Researcher: The target is gamma carboxymuconolactone decarboxylase: MNEQDLYERGLDVRRDVLGAEYVDSGLAEADDFMMTFQRAVTELAWGYAWSRPGLDRTTRAILTLGILAGLGRHQELGIYTKGAIRNGVTIDEIKEILVHVTAYCGTPAGRQAFLAAHGSLKEAGALP

The starting design is a 65-residue minibinder: DEERIAAIDAEMRKLKGEANQLNDLAMNGKGLSDAERKELRKEAQEKFDRIVELDVLKRAIVAAQ

The predicted pose of the binder on its target:
């Protein structure tokens, strides 16, 4: 697969996971400097890592939520929470992921992860 | 309504498996056209969207208890 095929595959996966509107808006805003990042992330994360057969789409979404929550990347956690429910992660599973983060990363980190995910789920209409 | 919740959970698990198999085929299947791959991804997304609908319903049932 050449670099153009990797980019196109990655863009399809990225749009499927995070939503085409969100992705396309970010690409439309990118200047030449930022397009270096946008091409790199589209190829490396989406064309390569997310496209590997060893874990399915839903499992990769779960793993990514845990990583973002553990690193304290709360803005990204909100975005990826919306992506996760679009890719088969249930509300109960999100709660289990964040309980695990709380146990391993500490209750202050867990609190902030719960708050970020909760806000994102409310915005998406996934909670009453 | 434990029986309703259990039925919803079972359907969500079934849909999740089906959607992930479709996405795996779309990405890794051999001899498929770009149009066929796109259709498989669309079908997978429809199943994932159905899971969201069922999970919203489940949340409403739980909240009413």
């Amino acid at each position: 697969m050449n670099e153009q095929d990797l980019y196109e595959r990655g863009l399809d996966v990225r749009r499927d996971v995070l939503g085409a509107e969100y992705v396309d808006s970010g690409l439309a805003e990118a200047d030449d400097f930022m397009m270096t990042f946008q091409r790199a992330v589209t190829e490396l994360a989406w064309g390569y890592a997310w496209s590997r057969p060893g874990l399915d789409r839903t499992t990769r979404a779960i793993l990514t939520l845990g990583i973002l929550a553990g690193l304290g990347r709360h803005q990204e956690l909100g975005i990826y929470t919306k992506g996760a429910i679009r890719n088969g992660v249930t509300i109960d599973e999100i709660k289990e992921i964040l309980v695990h983060v709380t146990a391993y990363c500490g209750t202050p980190a867990g609190r902030q992860a719960f708050l970020a995910a909760h806000g994102s789920l409310k915005e998406a209409g996934a909670l009453p | 309504d434990e029986e309703r919740i259990a039925a919803i959970d079972a359907e969500m698990r079934k849909l999740k498996g089906e959607a992930n198999q479709l996405n795996d085929l779309a990405m890794n299947g051999k001899g498929l056209s770009d149009a066929e791959r796109k259709e498989l991804r669309k079908e997978a997304q429809e199943k994932f969207d159905r899971i969201v609908e069922l999970d919203v319903l489940k949340r409403a049932i739980v909240a009413a208890q």

How does it sit?

Modeller: Every structure and binding effect here is computed, however plausible, and none is measured. Two binder helices meet the target. On the first, K16 forms a salt bridge with target E93, N20 hydrogen-bonds to target R57 and T58, and M27 rests against target R9, V13 and S51. On the second, R41 pairs with target D12 and D16, while F48, V52 and D55 follow the target from I85 to I91. Further along, binder K58 and R59 both pair with target D92.

Researcher: With that as the parent, what do M12L, N28R and D55N do together?

Modeller: The modelled interaction gets much weaker, and the mutant has no reliable placement. In the parent, M12 touches target T90, N28 grazes target R9, S51 and P53, and D55 hydrogen-bonds to the backbone of target I91. Removing D55's charge or putting arginine near target R9 could hurt, but the swaps can't be separated.

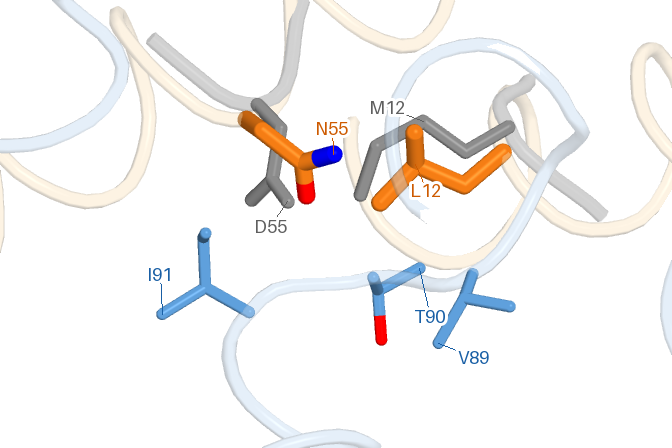
D55N and M12L by target V89, T90 and I91, with old side chains gray, new ones orange and target residues blue. Only one of the repeated predictions is pictured each time, with dashes for its possible hydrogen bonds; only those that persist from model to model count as bonds in the text.

Researcher: What about D55V alone?

Modeller: It is predicted to bind worse. Valine still touches target T90 and I91 but cannot make aspartate's hydrogen bond to the I91 backbone. Binder M12, V56 and R59 also lose contacts nearby, despite gains elsewhere at target N2. That bond probably helps seat the second helix.

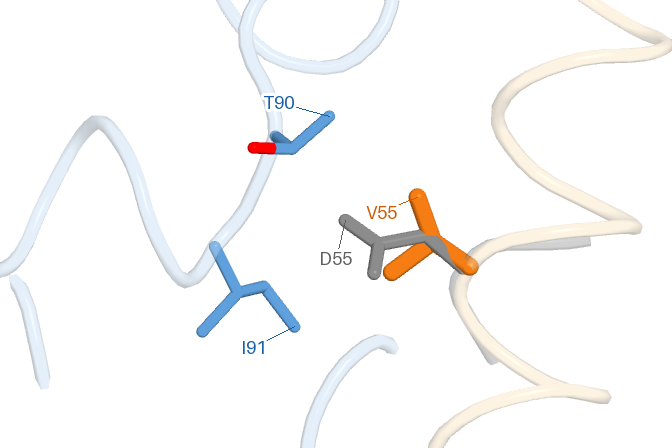
D55V beside target T90 and I91.

Researcher: How do N20H, M27E and V52L fare?

Modeller: This mutant is expected to be a far weaker binder. H20 keeps a hydrogen bond to target T58 but loses asparagine's bonds to the R57 and T58 backbone. E27 only brushes target S51, giving up methionine's contacts with target R9 and V13. L52 still meets target I85, so the first-helix losses are the likelier causes.

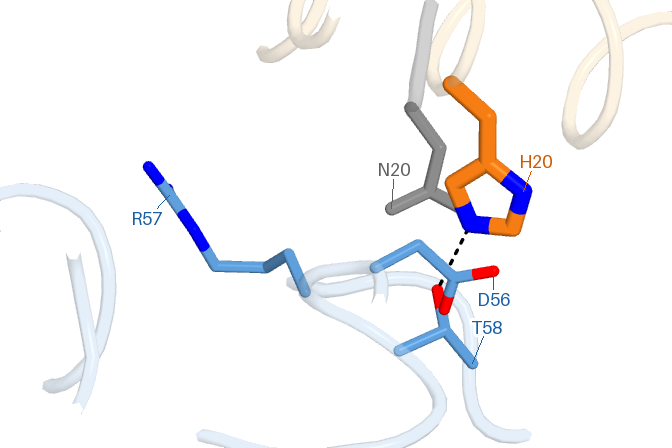
N20H with target D56, R57 and T58.

Researcher: And K16Q with V52Q and K58S?

Modeller: Predicted binding is much worse, with no dependable bound arrangement. Replacing the lysines removes the charges that pair with target E93 and D92, while Q52 puts a polar group where valine meets target I85. Any of these could contribute.

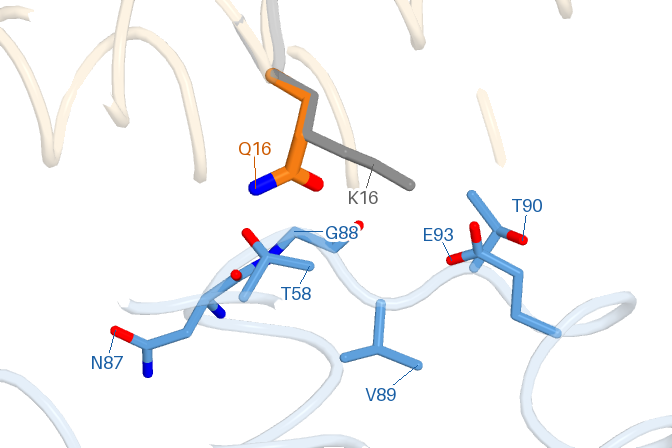
K16Q overlaid on the parent's pose, near target T58, G88 and E93.

Researcher: What happens with just N20G?

Modeller: The modelled interaction weakens sharply. Asparagine lies against target D56 and hydrogen-bonds to the backbone of target R57 and T58, as well as T58's side chain. Glycine keeps no lasting contact. Losing that polar anchor is the likely cause, though glycine also tends to destabilize helices.

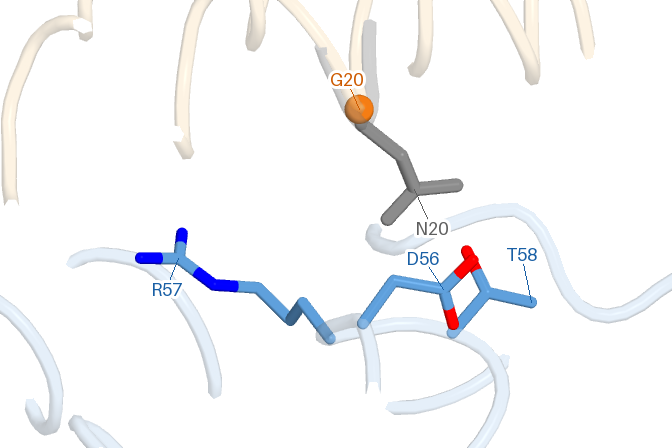
N20G facing target D56, R57 and T58.

Researcher: What does V52T do?

Modeller: Predicted binding is about the same, so the parent stays. Threonine, similar in shape to valine, trades nonpolar contact with target I85 for a hydrogen bond to its backbone, and binder Q45 gains a bond to target R86. The exchange appears roughly even.

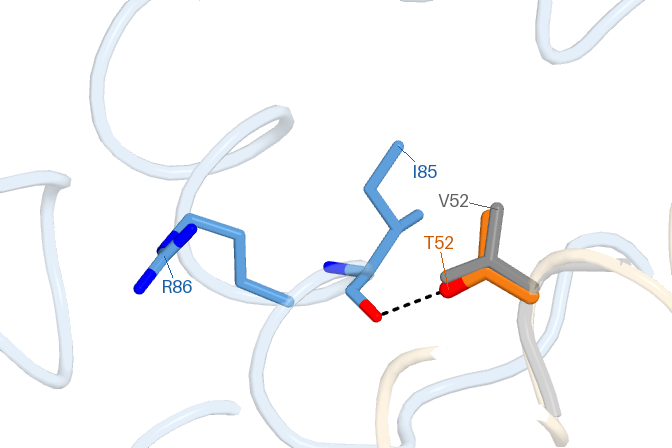
V52T next to target I85 and R86.

Researcher: How about N20E, D24T and R41M?

Modeller: That mutant is predicted to bind much worse. E20 preserves asparagine's hydrogen bonds but brings a negative charge beside target D56. M41 touches target D12 and D16 without arginine's salt bridges, although binder R37 and K38 now pair with D12. Position 24 holds no stable contact either way. The charge changes are plausible culprits, but neither is isolated.

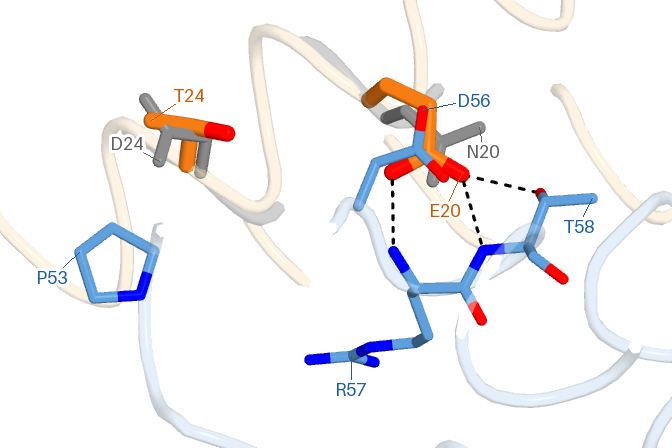
N20E and D24T near target P53, D56, R57 and T58.

Researcher: What is the effect of F48V?

Modeller: The expected result is a much weaker binder. Phenylalanine spans target R86, N87 and G88, and valine no longer reaches G88. Binder Q45 loses its backbone bond to target R86, and V56 and R59 slip off target A126 and P128. Despite new first-helix contacts, the ring seems needed to seat the second helix.

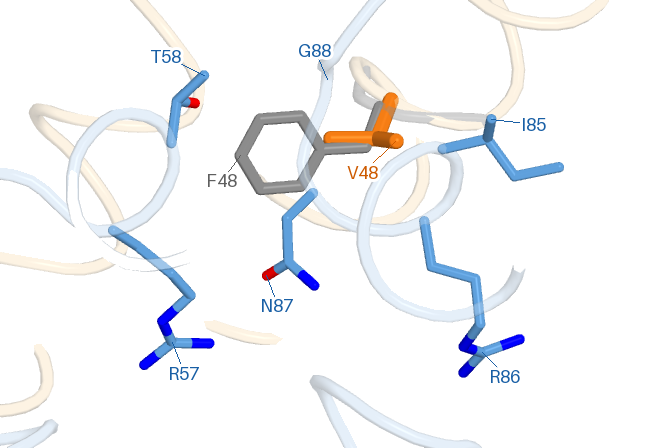
F48V beside target I85, R86, N87 and G88.

Researcher: What if K16R comes with R41Q and D55S?

Modeller: The modelled interaction gets far weaker. R16 retains lysine's contacts and also lies against target G88. Q41 hydrogen-bonds to target D12 but gives up both arginine's acidic partners as salt bridges, with binder R37 stepping in at D12. S55 lets go of target T90 and I91, and binder R59 loses target D92. The damage probably comes from positions 41 and 55.

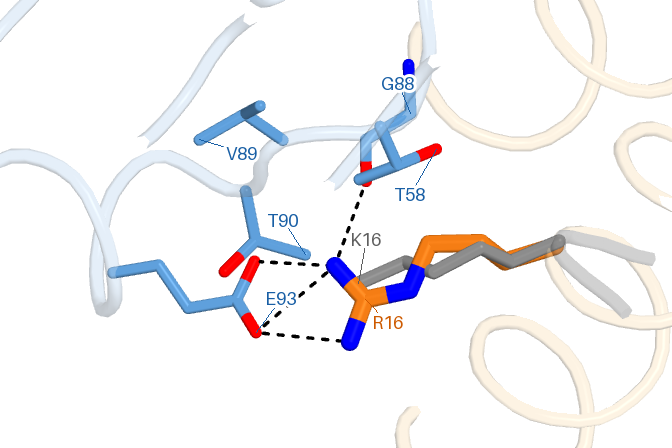
K16R with target T58, G88, V89, T90 and E93.

Researcher: And K16H by itself?

Modeller: It is predicted to bind far worse, and its position on the target becomes uncertain. Lysine reaches past target T58 to the G88 backbone and E93. Histidine is shorter and mostly uncharged at neutral pH, so it probably cannot serve both partners.

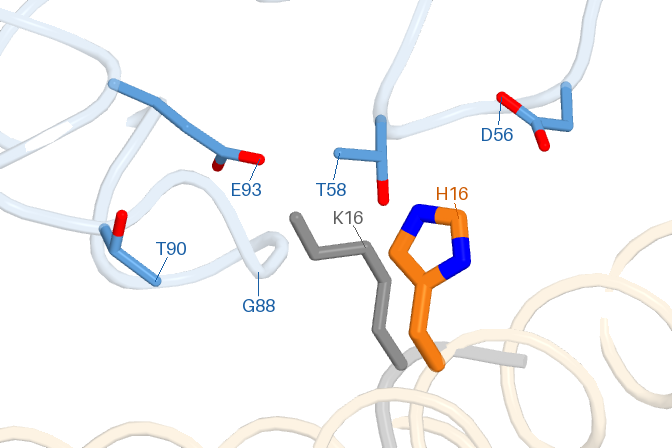
K16H near target T58, G88 and E93.

Researcher: How does K16R do alongside D24E and N28H?

Modeller: The modelled interaction gets stronger, and this mutant becomes the parent. R16 keeps the salt bridge to target E93 and the bond to the G88 backbone, adding closer contact with G88. H28 replaces asparagine's glancing contacts with a hydrogen bond to the target S51 backbone and a seat against P53. E24 merely skims target P53, L55 and D56, and binder M27's contact with target V13 fades in this model. R16 and H28 both look useful, but the credit belongs to the set.

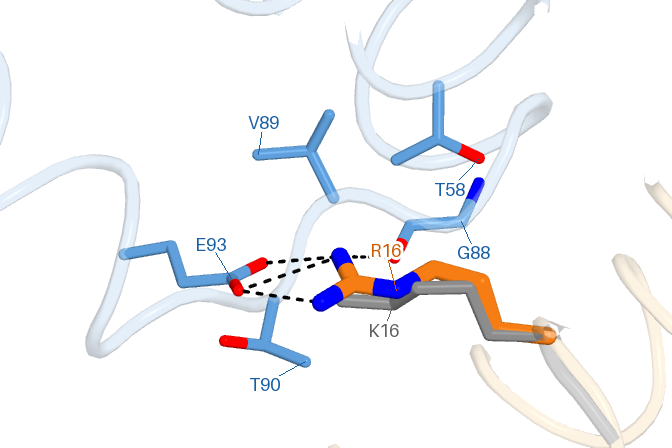
K16R among target T58, G88, V89, T90 and E93.

Researcher: From that parent, what do E24F, R41E and Q45Y give?

Modeller: A weaker binder is expected. F24 settles against target P53. Y45 gives up glutamine's bond to the target R86 backbone but hydrogen-bonds to target R57 and N87. E41, however, replaces the salt bridges to target D12 and D16 with a negative charge near D16, which may outweigh the added contacts.

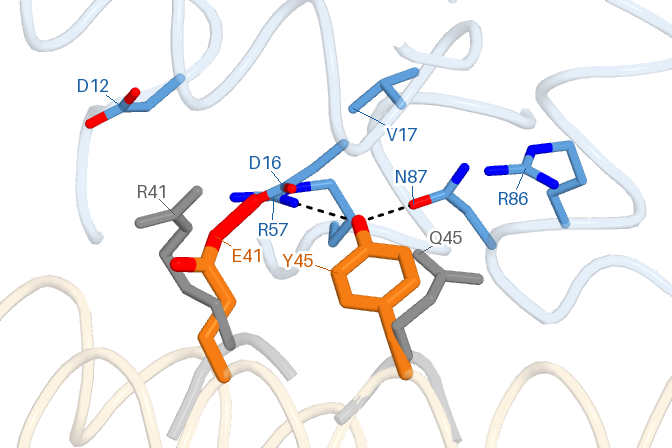
Q45Y and R41E with target D12, D16, R57, R86 and N87.

Researcher: What about E24A?

Modeller: The modelled interaction is essentially unchanged, and the parent keeps E24. Alanine drops glutamate's faint contacts with target P53, L55 and D56. That suggests the earlier gain owes more to R16, H28 or both.

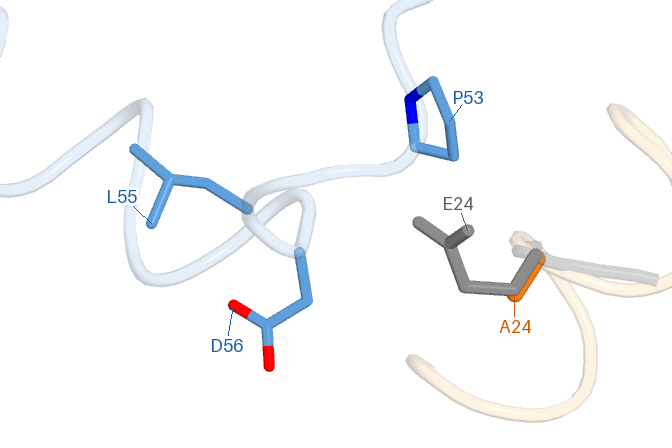
E24A near target P53, L55 and D56.

Researcher: What does R59Q do?

Modeller: It is predicted to bind better, and Q59 is carried forward. Arginine pairs with target D92 but also sits near the positive target K95. Glutamine gives up that salt bridge and a contact with target L127 while staying against I91 and P128, and binder A63 now reaches P128 too. Relief of repulsion may outweigh the lost pair, especially as binder K58 still serves D92.

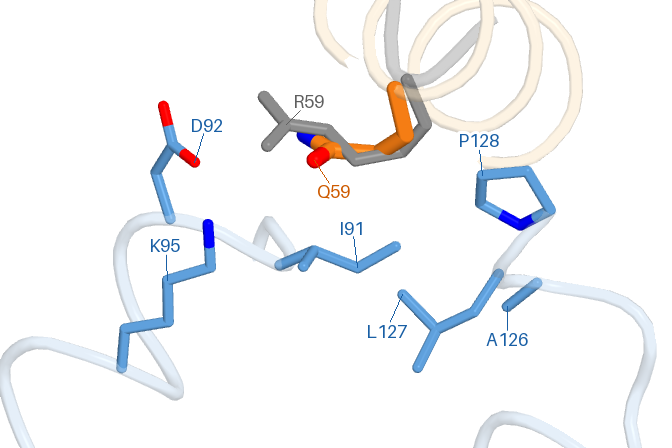
R59Q with target I91, D92, K95, L127 and P128.

Researcher: And R16L on this parent?

Modeller: Predicted binding falls steeply, and no convincing complex emerges. Leucine can neither pair with target E93 nor hydrogen-bond to the G88 backbone through its side chain. Together with the histidine result, this points to a need for a long, positive residue.

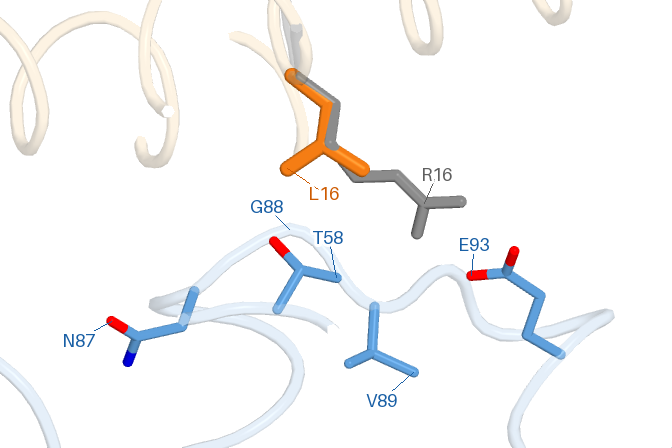
R16L overlaid on the parent's pose, near target T58, G88 and E93.

Researcher: How does N23Q fare?

Modeller: It is expected to bind about as well as the parent, which stays. The longer glutamine turns a light touch on target R57 into a hydrogen bond. The contacts don't explain why that brings no gain.

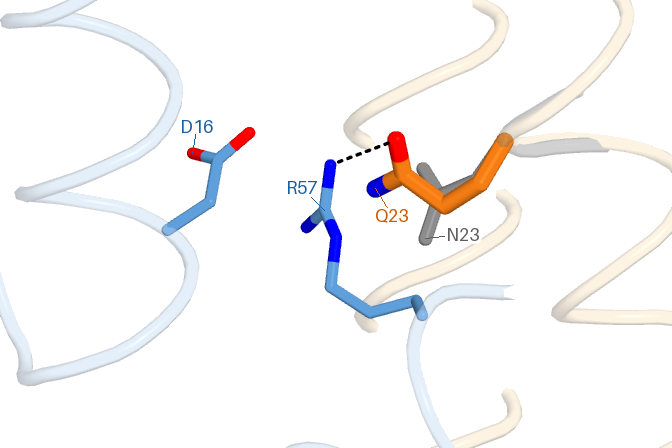
N23Q beside target D16 and R57.

Researcher: What about M27Y, Q59G and A60F?

Modeller: The modelled interaction gets weaker. Y27 touches target V13 and hydrogen-bonds to D16, but loses methionine's contacts with target R9 and S51. G59 leaves target I91 and only grazes P128, while F60 leans on P128 more fully than alanine does. The losses at 27 and 59 may both matter.

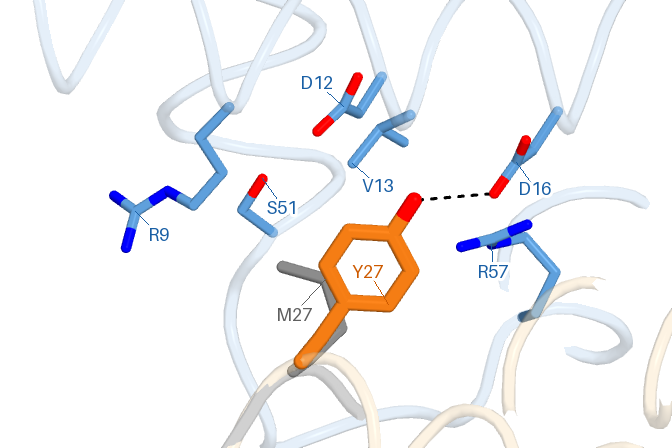
M27Y with target R9, V13, D16 and S51.

Researcher: And F48I with K58R and Q59Y?

Modeller: This mutant is predicted to bind much worse, without a trustworthy placement. It alters the parent's ring over target R86 to G88, its lysine at target D92, and its glutamine against target I91 and P128. Given F48V, losing the ring is a reasonable suspect, though not an isolated one.

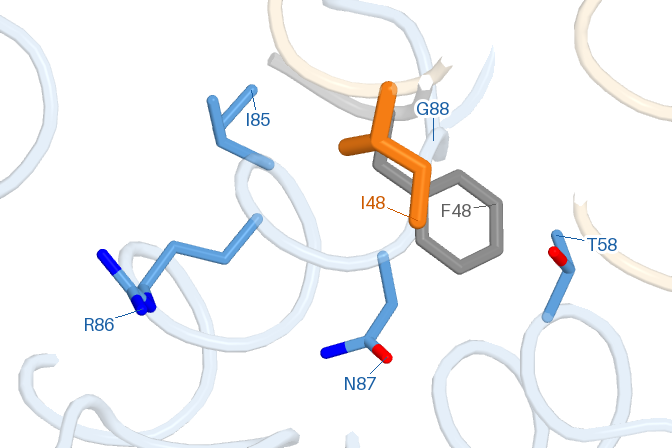
F48I overlooking target I85, R86, N87 and G88.

Researcher: Which design comes out best overall?

Modeller: The one carrying K16R, D24E, N28H and R59Q. It has a confidently modelled interface and is predicted to bind far better than the start.

Its sequence is: DEERIAAIDAEMRKLRGEANQLNELAMHGKGLSDAERKELRKEAQEKFDRIVELDVLKQAIVAAQ

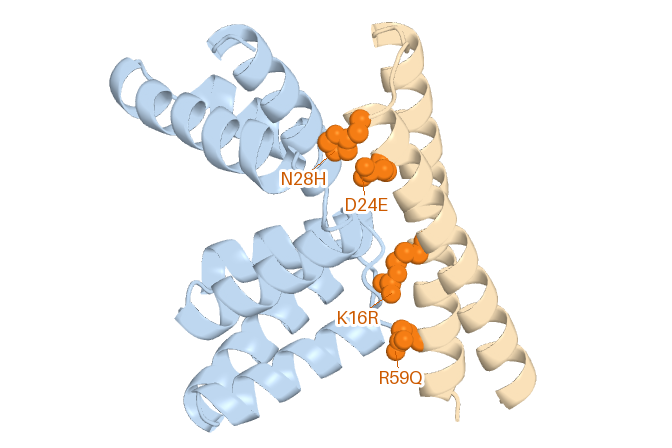
The final complex, with the target pale blue, the binder pale orange and side chains that differ from the start as orange spheres.

Researcher: So what does this target want from a binder?

Modeller: The predictions favor a long, positive side chain at binder position 16 for target E93 and the G88 backbone, asparagine at 20 for the R57 and T58 backbone, phenylalanine at 48 across R86 to G88, and aspartate at 55 for the I91 backbone. At 59, near target K95, they prefer neutral glutamine to arginine.

With less certainty, because the swaps come in groups, they favor arginine at 41 for target D12 and D16, methionine at 27 against V13 and its neighbors, and histidine at 28 by S51 and P53. Positions 23, 24 and 52 tolerate modest changes. They argue against shrinking the anchors, removing the positive charge at 16, or placing acids beside target D16 and D56. An extra hydrogen bond alone does not ensure better predicted binding.